Mutating a nanobody against a carrier domain-containing protein from Methanosarcinaceae

Target sequence: MEQVRDNILDYLKENSFMEREAVLGDNDSLTQNGIMDSIGLLELIDYICETYSIEIPEEMLTPENFDSLEGITTLINRLAK

Starting nanobody, numbered sequentially along the chain: QVQLQESGGGLVQAGGSLRLSCAASGSPGISARSGWYRQAPGKQRELLASISFVGRTNYADSVKDRFTISRDNAKNTVYLQINSLKPEDTAVYYCNSLILDETFEFERYWGQGTQVTVSS

Folding the sequences together gives this model.
Amino acid sequence: MEQVRDNILDYLKENSFMEREAVLGDNDSLTQNGIMDSIGLLELIDYICETYSIEIPEEMLTPENFDSLEGITTLINRLAK
Amino acid sequence: QVQLQESGGGLVQAGGSLRLSCAASGSPGISARSGWYRQAPGKQRELLASISFVGRTNYADSVKDRFTISRDNAKNTVYLQINSLKPEDTAVYYCNSLILDETFEFERYWGQGTQVTVSS
Repeated sequence: MEQVRDNILDYLKENSFMEREAVLGDNDSLTQNGIMDSIGLLELIDYICETYSIEIPEEMLTPENFDSLEGITTLINRLAK
Repeated sequence: QVQLQESGGGLVQAGGSLRLSCAASGSPGISARSGWYRQAPGKQRELLASISFVGRTNYADSVKDRFTISRDNAKNTVYLQINSLKPEDTAVYYCNSLILDETFEFERYWGQGTQVTVSS
């Protein structure tokens, strides 16, 4: 859902994870582009769980799920239902 | 090797309080989520409280008015303040932590437990 993607992008910008002028594609690596580190990931996970009232199963806590807007959006849409 | 060590248990009279501590050592990672559990003899282990890295807490209904979880990230330590203790709170109390390492991998660790005994 585009609303989820836009919420996550806004979160990244509002919390200074992104440079203001950076362009982020849906499949761009958050870690390789310097947008996300371990502390930032933990903060993002907490934001997601609170915002969407979900619990993320331990087996879904993987780099593949959290390293791009597409991965994060897909995970939230699967769990929020 | 990550190790979790509980402390602060003991014998206390009903109505009393204890502060339990869970210190993490040997870890290159950070605690993503930590929780306190207890197990009374003949009972299943139950979740009492959990806390996220940023301090968001959740409590079991049975204890939410009496127990408070907190954390000190600089010391890699999680606390459980347990107030207004009743004999039915007698149990071994365990902490656990979900640790995120530098390769972005998560792993869950448990402590050995600390005994809390509440006398009537």

All structures and effects described here come from computer prediction, and none has been confirmed by experiment.

1. Before I order I30F, is it predicted to hurt binding to the target? Result: No, it is essentially neutral. In the nanobody's CDR1, Ile30 rests on Ser38, Ile39 and Leu42 of a target helix. Phenylalanine keeps the two hydrophobic partners but loses Ser38. Elsewhere, the nanobody's Ala32 leaves Leu42 while its Phe106 gains target Leu41 and Ile45, so gains and losses may cancel. The starting design remains the incumbent.

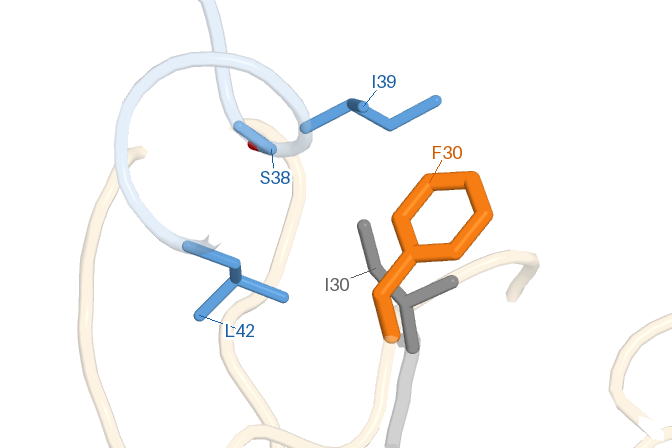
I30F beside target Ser38, Ile39 and Leu42, with the old side chain gray, the new one orange and target residues blue. Throughout, dashed lines are the polar contacts of just the one model drawn; the text goes by what most predictions agree on, which may be fewer bonds.

2. How does R33W affect predicted binding? Result: Binding is about unchanged. Arg33, in CDR1, only grazes Glu55 and Ile56 in a target loop, and tryptophan finds no lasting partner. The nanobody's Phe104 picks up target Pro63, to no evident benefit. The mutation is not kept.

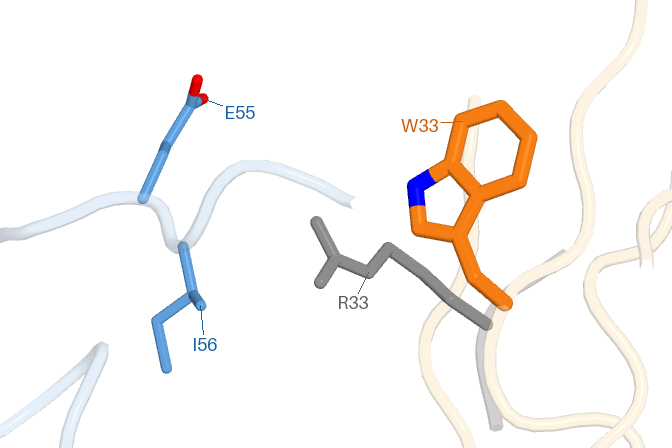
R33W with target Glu55 and Ile56.

3. Does R33L strengthen the nanobody's modelled binding? Result: No, it stays about the same. Leucine also gives up the faint contact with target Glu55 and Ile56, while the nanobody's Phe106 gains target Leu41. With arginine, tryptophan and leucine performing alike, position 33 seems to contribute little in this design. Arg33 stays.

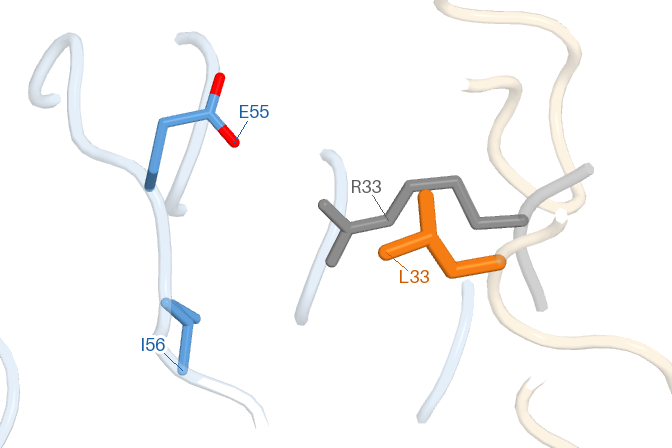
R33L with target Glu55 and Ile56.

4. Is F104A harmful or helpful? Result: Harmful, the prediction suggests. Phe104, in CDR3, lies against target Thr31, Asp37 and Ser38, where a loop runs into the helix. With alanine, the nanobody can no longer be placed reliably on the target. A methyl group presumably cannot cover the surface that the ring does, and the incumbent keeps Phe104.

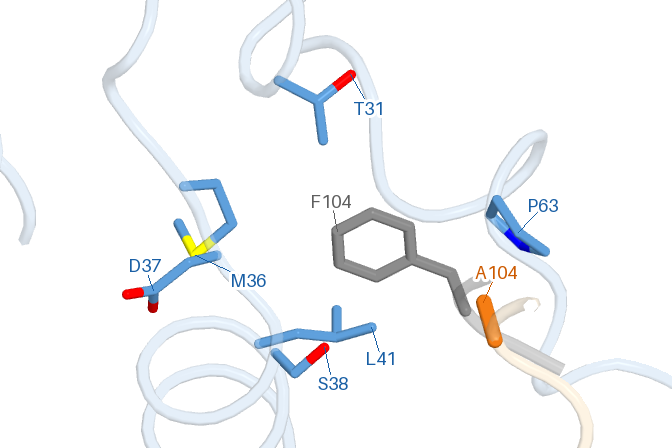
F104A amid target Thr31, Met36, Asp37, Ser38, Leu41 and Pro63.

5. Should I expect V54K to hurt binding? Result: No, it is predicted to be essentially neutral. Val54, in CDR2, sits against Glu43 and Asp46 on the acidic stretch of the target helix. A positive charge might suit those neighbors, but lysine forms no salt bridge. It stays against Asp46, adds a backbone hydrogen bond to it and loses Glu43. The incumbent is unchanged.

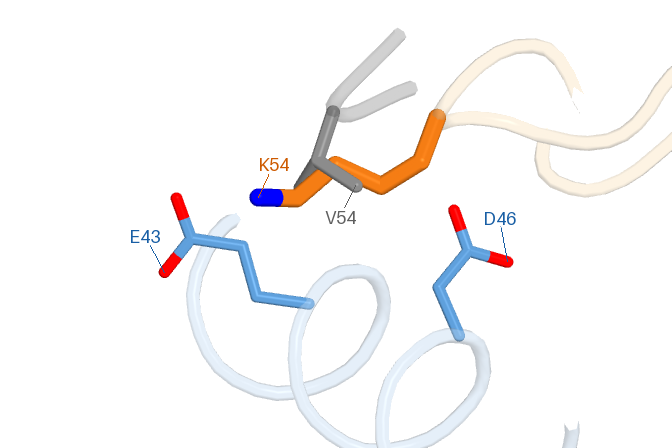
V54K beside target Glu43 and Asp46.

6. What is the modelled outcome of I30L with V54R? Result: Improved binding. Leu30 keeps isoleucine's contacts with target Ser38, Ile39 and Leu42. Arg54 holds on to both target Glu43 and Asp46, unlike lysine, and adds a backbone hydrogen bond to Asp46. The nanobody's Phe106 gains target Ile45 as its Ala32 loses Leu42. Arginine's long, positive side chain plausibly suits this acidic surface, but neither mutation is tested alone. Both pass into the new incumbent.

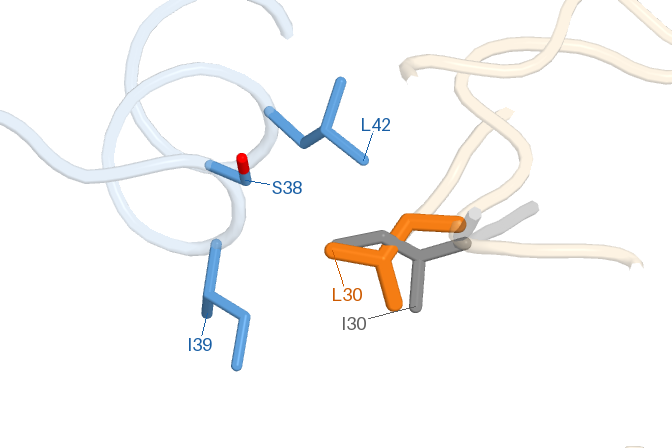
I30L against target Ser38, Ile39 and Leu42.

7. Do L30V and F106W together strengthen binding? Result: No, predicted binding gets much weaker. In the incumbent, Leu30 covers target Ser38, Ile39 and Leu42, and CDR3's Phe106 nestles among target Leu41, Leu42, Ile45 and Leu61. The mutant has no dependable binding position. Valine may be too short or tryptophan too bulky for this hydrophobic patch, and the pair cannot tell us which. Both are dropped.

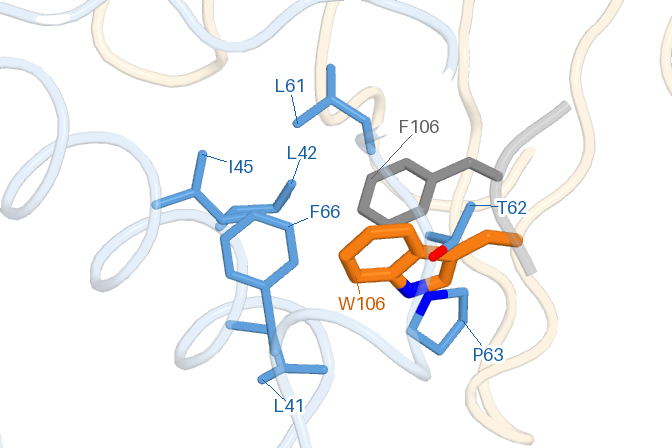
F106W among target Leu41, Leu42, Ile45, Leu61, Thr62, Pro63 and Phe66.

8. Is L30D with F106Y harmful or helpful? Result: Very harmful, by prediction. Again no trustworthy complex emerges. Aspartate would bring a charge to target Ile39 and Leu42, and tyrosine a hydroxyl to the leucines and isoleucine around the nanobody's Phe106. Burying polar groups without partners is costly, so either could be responsible. Leu30 and Phe106 remain.

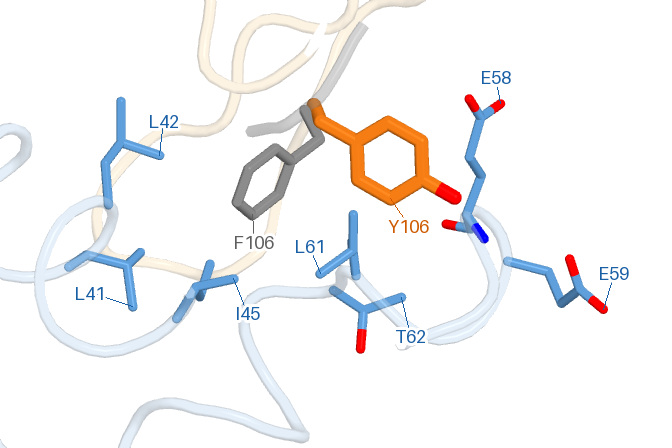
F106Y, with the mutant laid onto the earlier design's pose, near target Leu41, Leu42, Ile45, Glu58 and Leu61.

9. Before R108S goes on the order sheet, is it expected to hurt binding? Result: No, it actually helps in the prediction. Arg108, in CDR3, forms a salt bridge with target Glu58, which serine hardly reaches. The nanobody's Phe104 also loses target Ser38. These losses do not explain the improvement, though they suggest that the salt bridge is dispensable. Ser108 joins the incumbent.

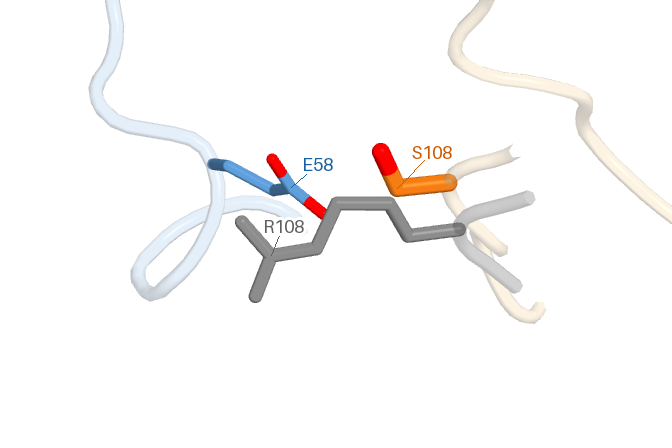
R108S near target Glu58.

10. How would you characterize the computed effect of T57A? Result: Essentially unchanged binding. Neither threonine nor alanine at this CDR2 position keeps any contact with the target. The neighboring Arg56 loses its salt bridge to target Asp46, apparently at little cost. The incumbent retains Thr57.

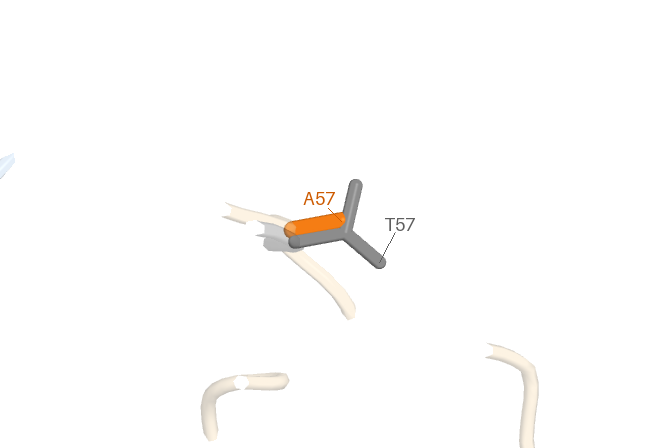
T57A, with no target residue close enough to draw.

11. Does L100Y strengthen binding to the target? Result: No, modelled binding gets weaker. Leu100, in CDR3, lies on target Ser38, Leu41 and Leu42. Tyrosine touches the same residues, and the nanobody's Arg56 gains target Glu50, so no lost contact accounts for the decline. A rigid ring with a polar tip may simply fit this leucine-rich surface less well. Leu100 stays.

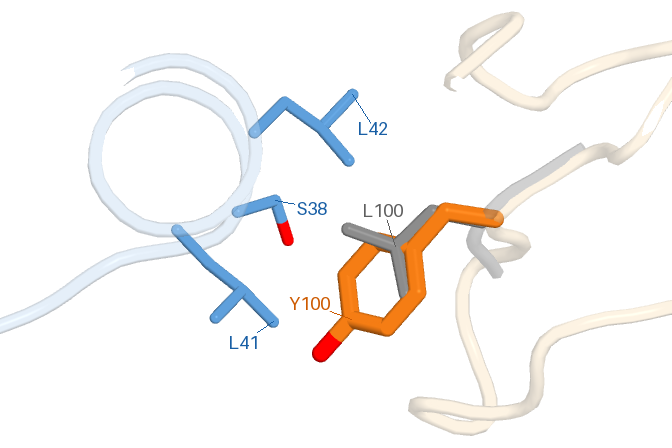
L100Y against target Ser38, Leu41 and Leu42.

12. Is D101Y helpful or harmful? Result: Helpful, according to the prediction. Aspartate and tyrosine at this CDR3 position both merely brush target Ser38, and the only new contact is between the nanobody's Arg56 and target Cys49. The contacts offer little explanation. Removing a negative charge near an acidic target could help, as could a change in the loop's preferred shape. Tyr101 is carried forward.

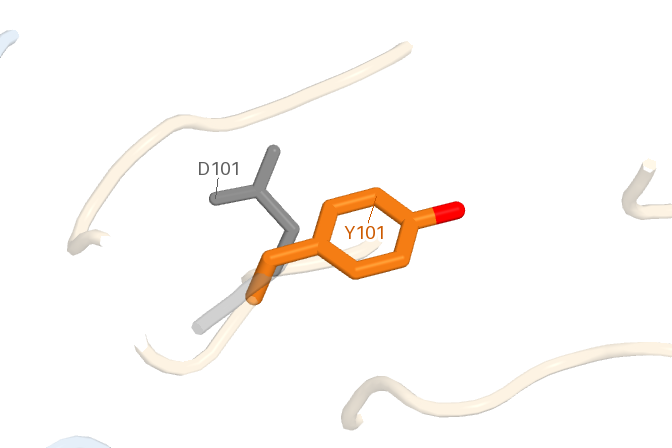
D101Y, with no target residue near enough to be shown.

13. If I order L98M with F104Y, should I expect binding to suffer? Result: Yes, predicted binding suffers. In CDR3, Met98 preserves leucine's contacts with target Glu58 and Leu61. Tyr104 keeps target Thr31, Asp37 and Ser38 but loses the hydrophobic Met36 and Leu41. The nanobody's Phe106 gains target Thr62, while its Phe53 loses a backbone hydrogen bond to target Asp46. The added hydroxyl may displace the ring, although methionine could share the blame. Neither mutation is kept.

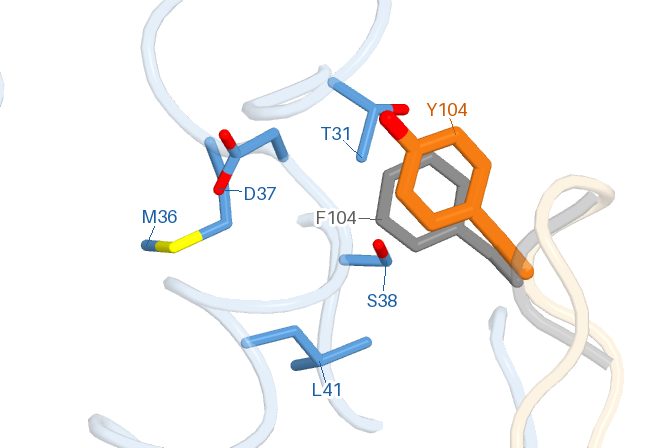
F104Y beside target Thr31, Met36, Asp37, Ser38 and Leu41.

14. What binding outcome is predicted for E102D with T103I? Result: Improved binding. In CDR3, position 102 only skims target Ser38 with either acid. Thr103 has no stable contact, whereas Ile103 settles on target Thr31, Asp37 and Leu41 and makes a backbone hydrogen bond to Ser38. The nanobody's Phe104 moves from Thr31 and Asp37 to target Thr62, Pro63 and Phe66, and its Leu100 lets go of Leu41. The loop thus appears to cover more hydrophobic surface. Both mutations enter the incumbent.

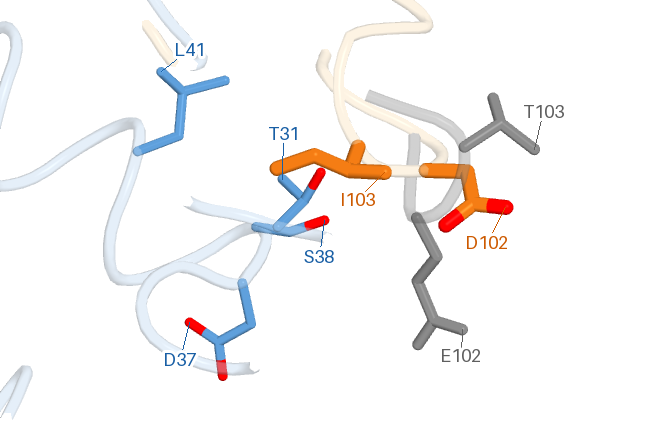
T103I and E102D near target Thr31, Asp37, Ser38 and Leu41.

15. Does T57A with D102E strengthen modelled binding? Result: No, it stays about the same. Position 57 still has no steady partner, and Glu102 is as marginal to target Ser38 as aspartate. The nanobody's Ile103 gains side-chain contact with Ser38, while its Arg56 again loses the salt bridge to target Asp46. The incumbent stands.

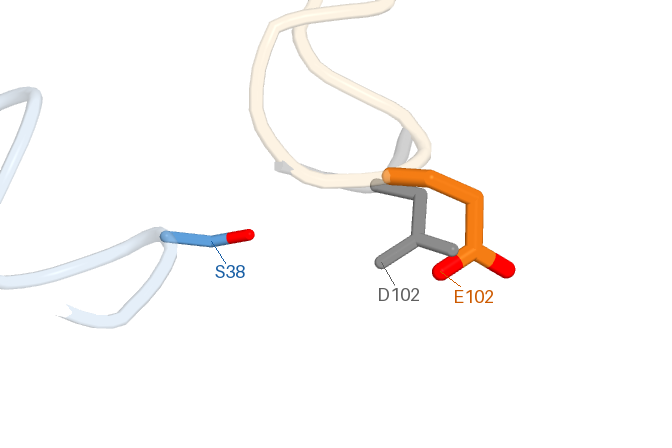
D102E, from the double mutant, near target Ser38.

16. Is D102E alone harmful or helpful? Result: Neither, as far as the prediction shows. Either acid makes only glancing contact with target Ser38, against which the nanobody's Ile103 again settles. Since restoring glutamate costs nothing evident, the gain in mutant 14 can be credited mainly to T103I. The incumbent keeps Asp102.

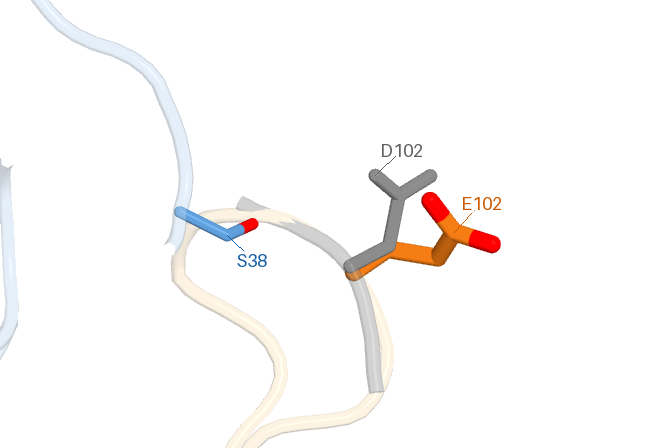
D102E on its own, near target Ser38.

17. Before I order L30S with I103N, does the pair hurt predicted binding? Result: Yes, binding suffers. Ser30 loses target Ser38 and scarcely reaches Ile39 and Leu42. Asn103 gives up isoleucine's contacts with target Thr31, Asp37 and Leu41, along with the hydrogen bond to Ser38. The nanobody's Ala32 and Phe104 also lose contacts. Gains at its Leu98 and Leu100, and a hydrogen bond from Asp102 to target Ser38, do not compensate. Both sites probably prefer hydrophobic side chains, though their shares cannot be separated. The mutant is set aside.

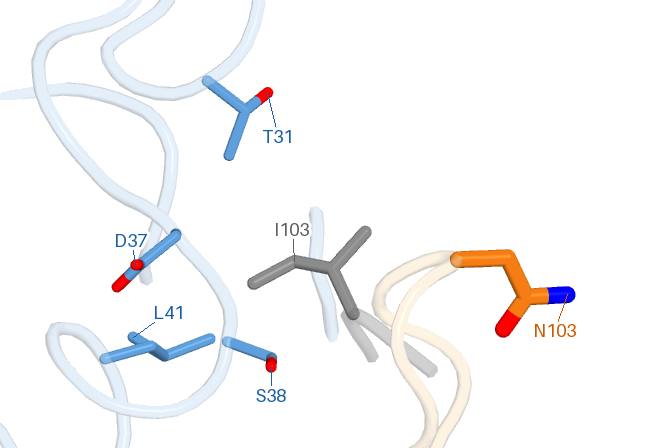
I103N beside target Thr31, Asp37, Ser38 and Leu41.

18. How does computed binding respond to S52Y with R56Y? Result: It is about unchanged. In CDR2, Ser52 hydrogen bonds to target Asp46, and Arg56 forms salt bridges with Asp46 and Glu55. Tyr52 instead lies on target Ile45, Asp46 and Cys49 and hydrogen bonds to Glu55, while Tyr56 rests on Cys49 and Glu50. The nanobody's Arg33, Leu47 and Ser50 also engage Glu55, but its Leu30 loses target Ser38 and Ile39. One set of interactions seems to replace another of similar worth, and the incumbent remains.

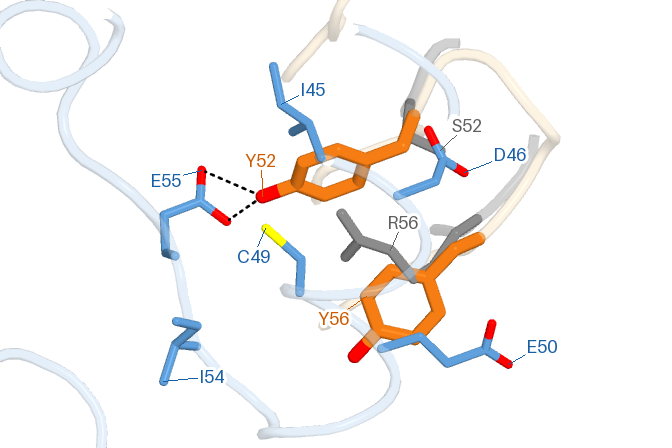
S52Y and R56Y with target Ile45, Asp46, Cys49, Glu50, Ile54 and Glu55.

The best design overall is mutant 14, which carries I30L, V54R, D101Y, E102D, T103I and R108S. Its modelled interface is confident, and it is predicted to bind far better than the starting nanobody.

Final sequence: QVQLQESGGGLVQAGGSLRLSCAASGSPGLSARSGWYRQAPGKQRELLASISFRGRTNYADSVKDRFTISRDNAKNTVYLQINSLKPEDTAVYYCNSLILYDIFEFESYWGQGTQVTVSS

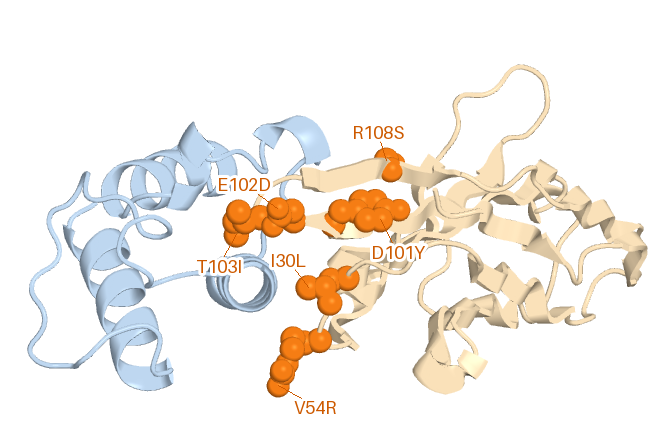
The whole final complex, with the target pale blue, the nanobody pale orange and side chains that differ from the start as orange spheres.

What does this target want from a binder? The predictions favor hydrophobic cover for its Ile39, Leu41, Leu42 and Leu61. The nanobody supplies this through aliphatic Leu30 and Leu100 and aromatic Phe53 and Phe106, although Phe53 is never varied. Isoleucine at 103 is the best-supported addition, covering target Thr31, Asp37 and Leu41 while Phe104 reaches Pro63 and Phe66.

On the target's acidic side, the predictions are more permissive. Arg54 forms a salt bridge with target Glu43 in the final model, and Ser52 and Arg56 engage Asp46, yet tyrosines at 52 and 56 do about as well. Serine is favored over arginine at 108 and tyrosine over aspartate at 101, for reasons the contacts leave open. The changes tried at 33, 57 and 102 matter little.

The predictions argue against alanine at 104 and tyrosine at 100. On evidence from paired mutations only, they also discourage small or polar residues at 30, asparagine at 103, tyrosine at 104 with methionine at 98, and tyrosine or tryptophan at 106. Overall, they favor well-fitted nonpolar side chains at the center of the site over the preservation of any single salt bridge.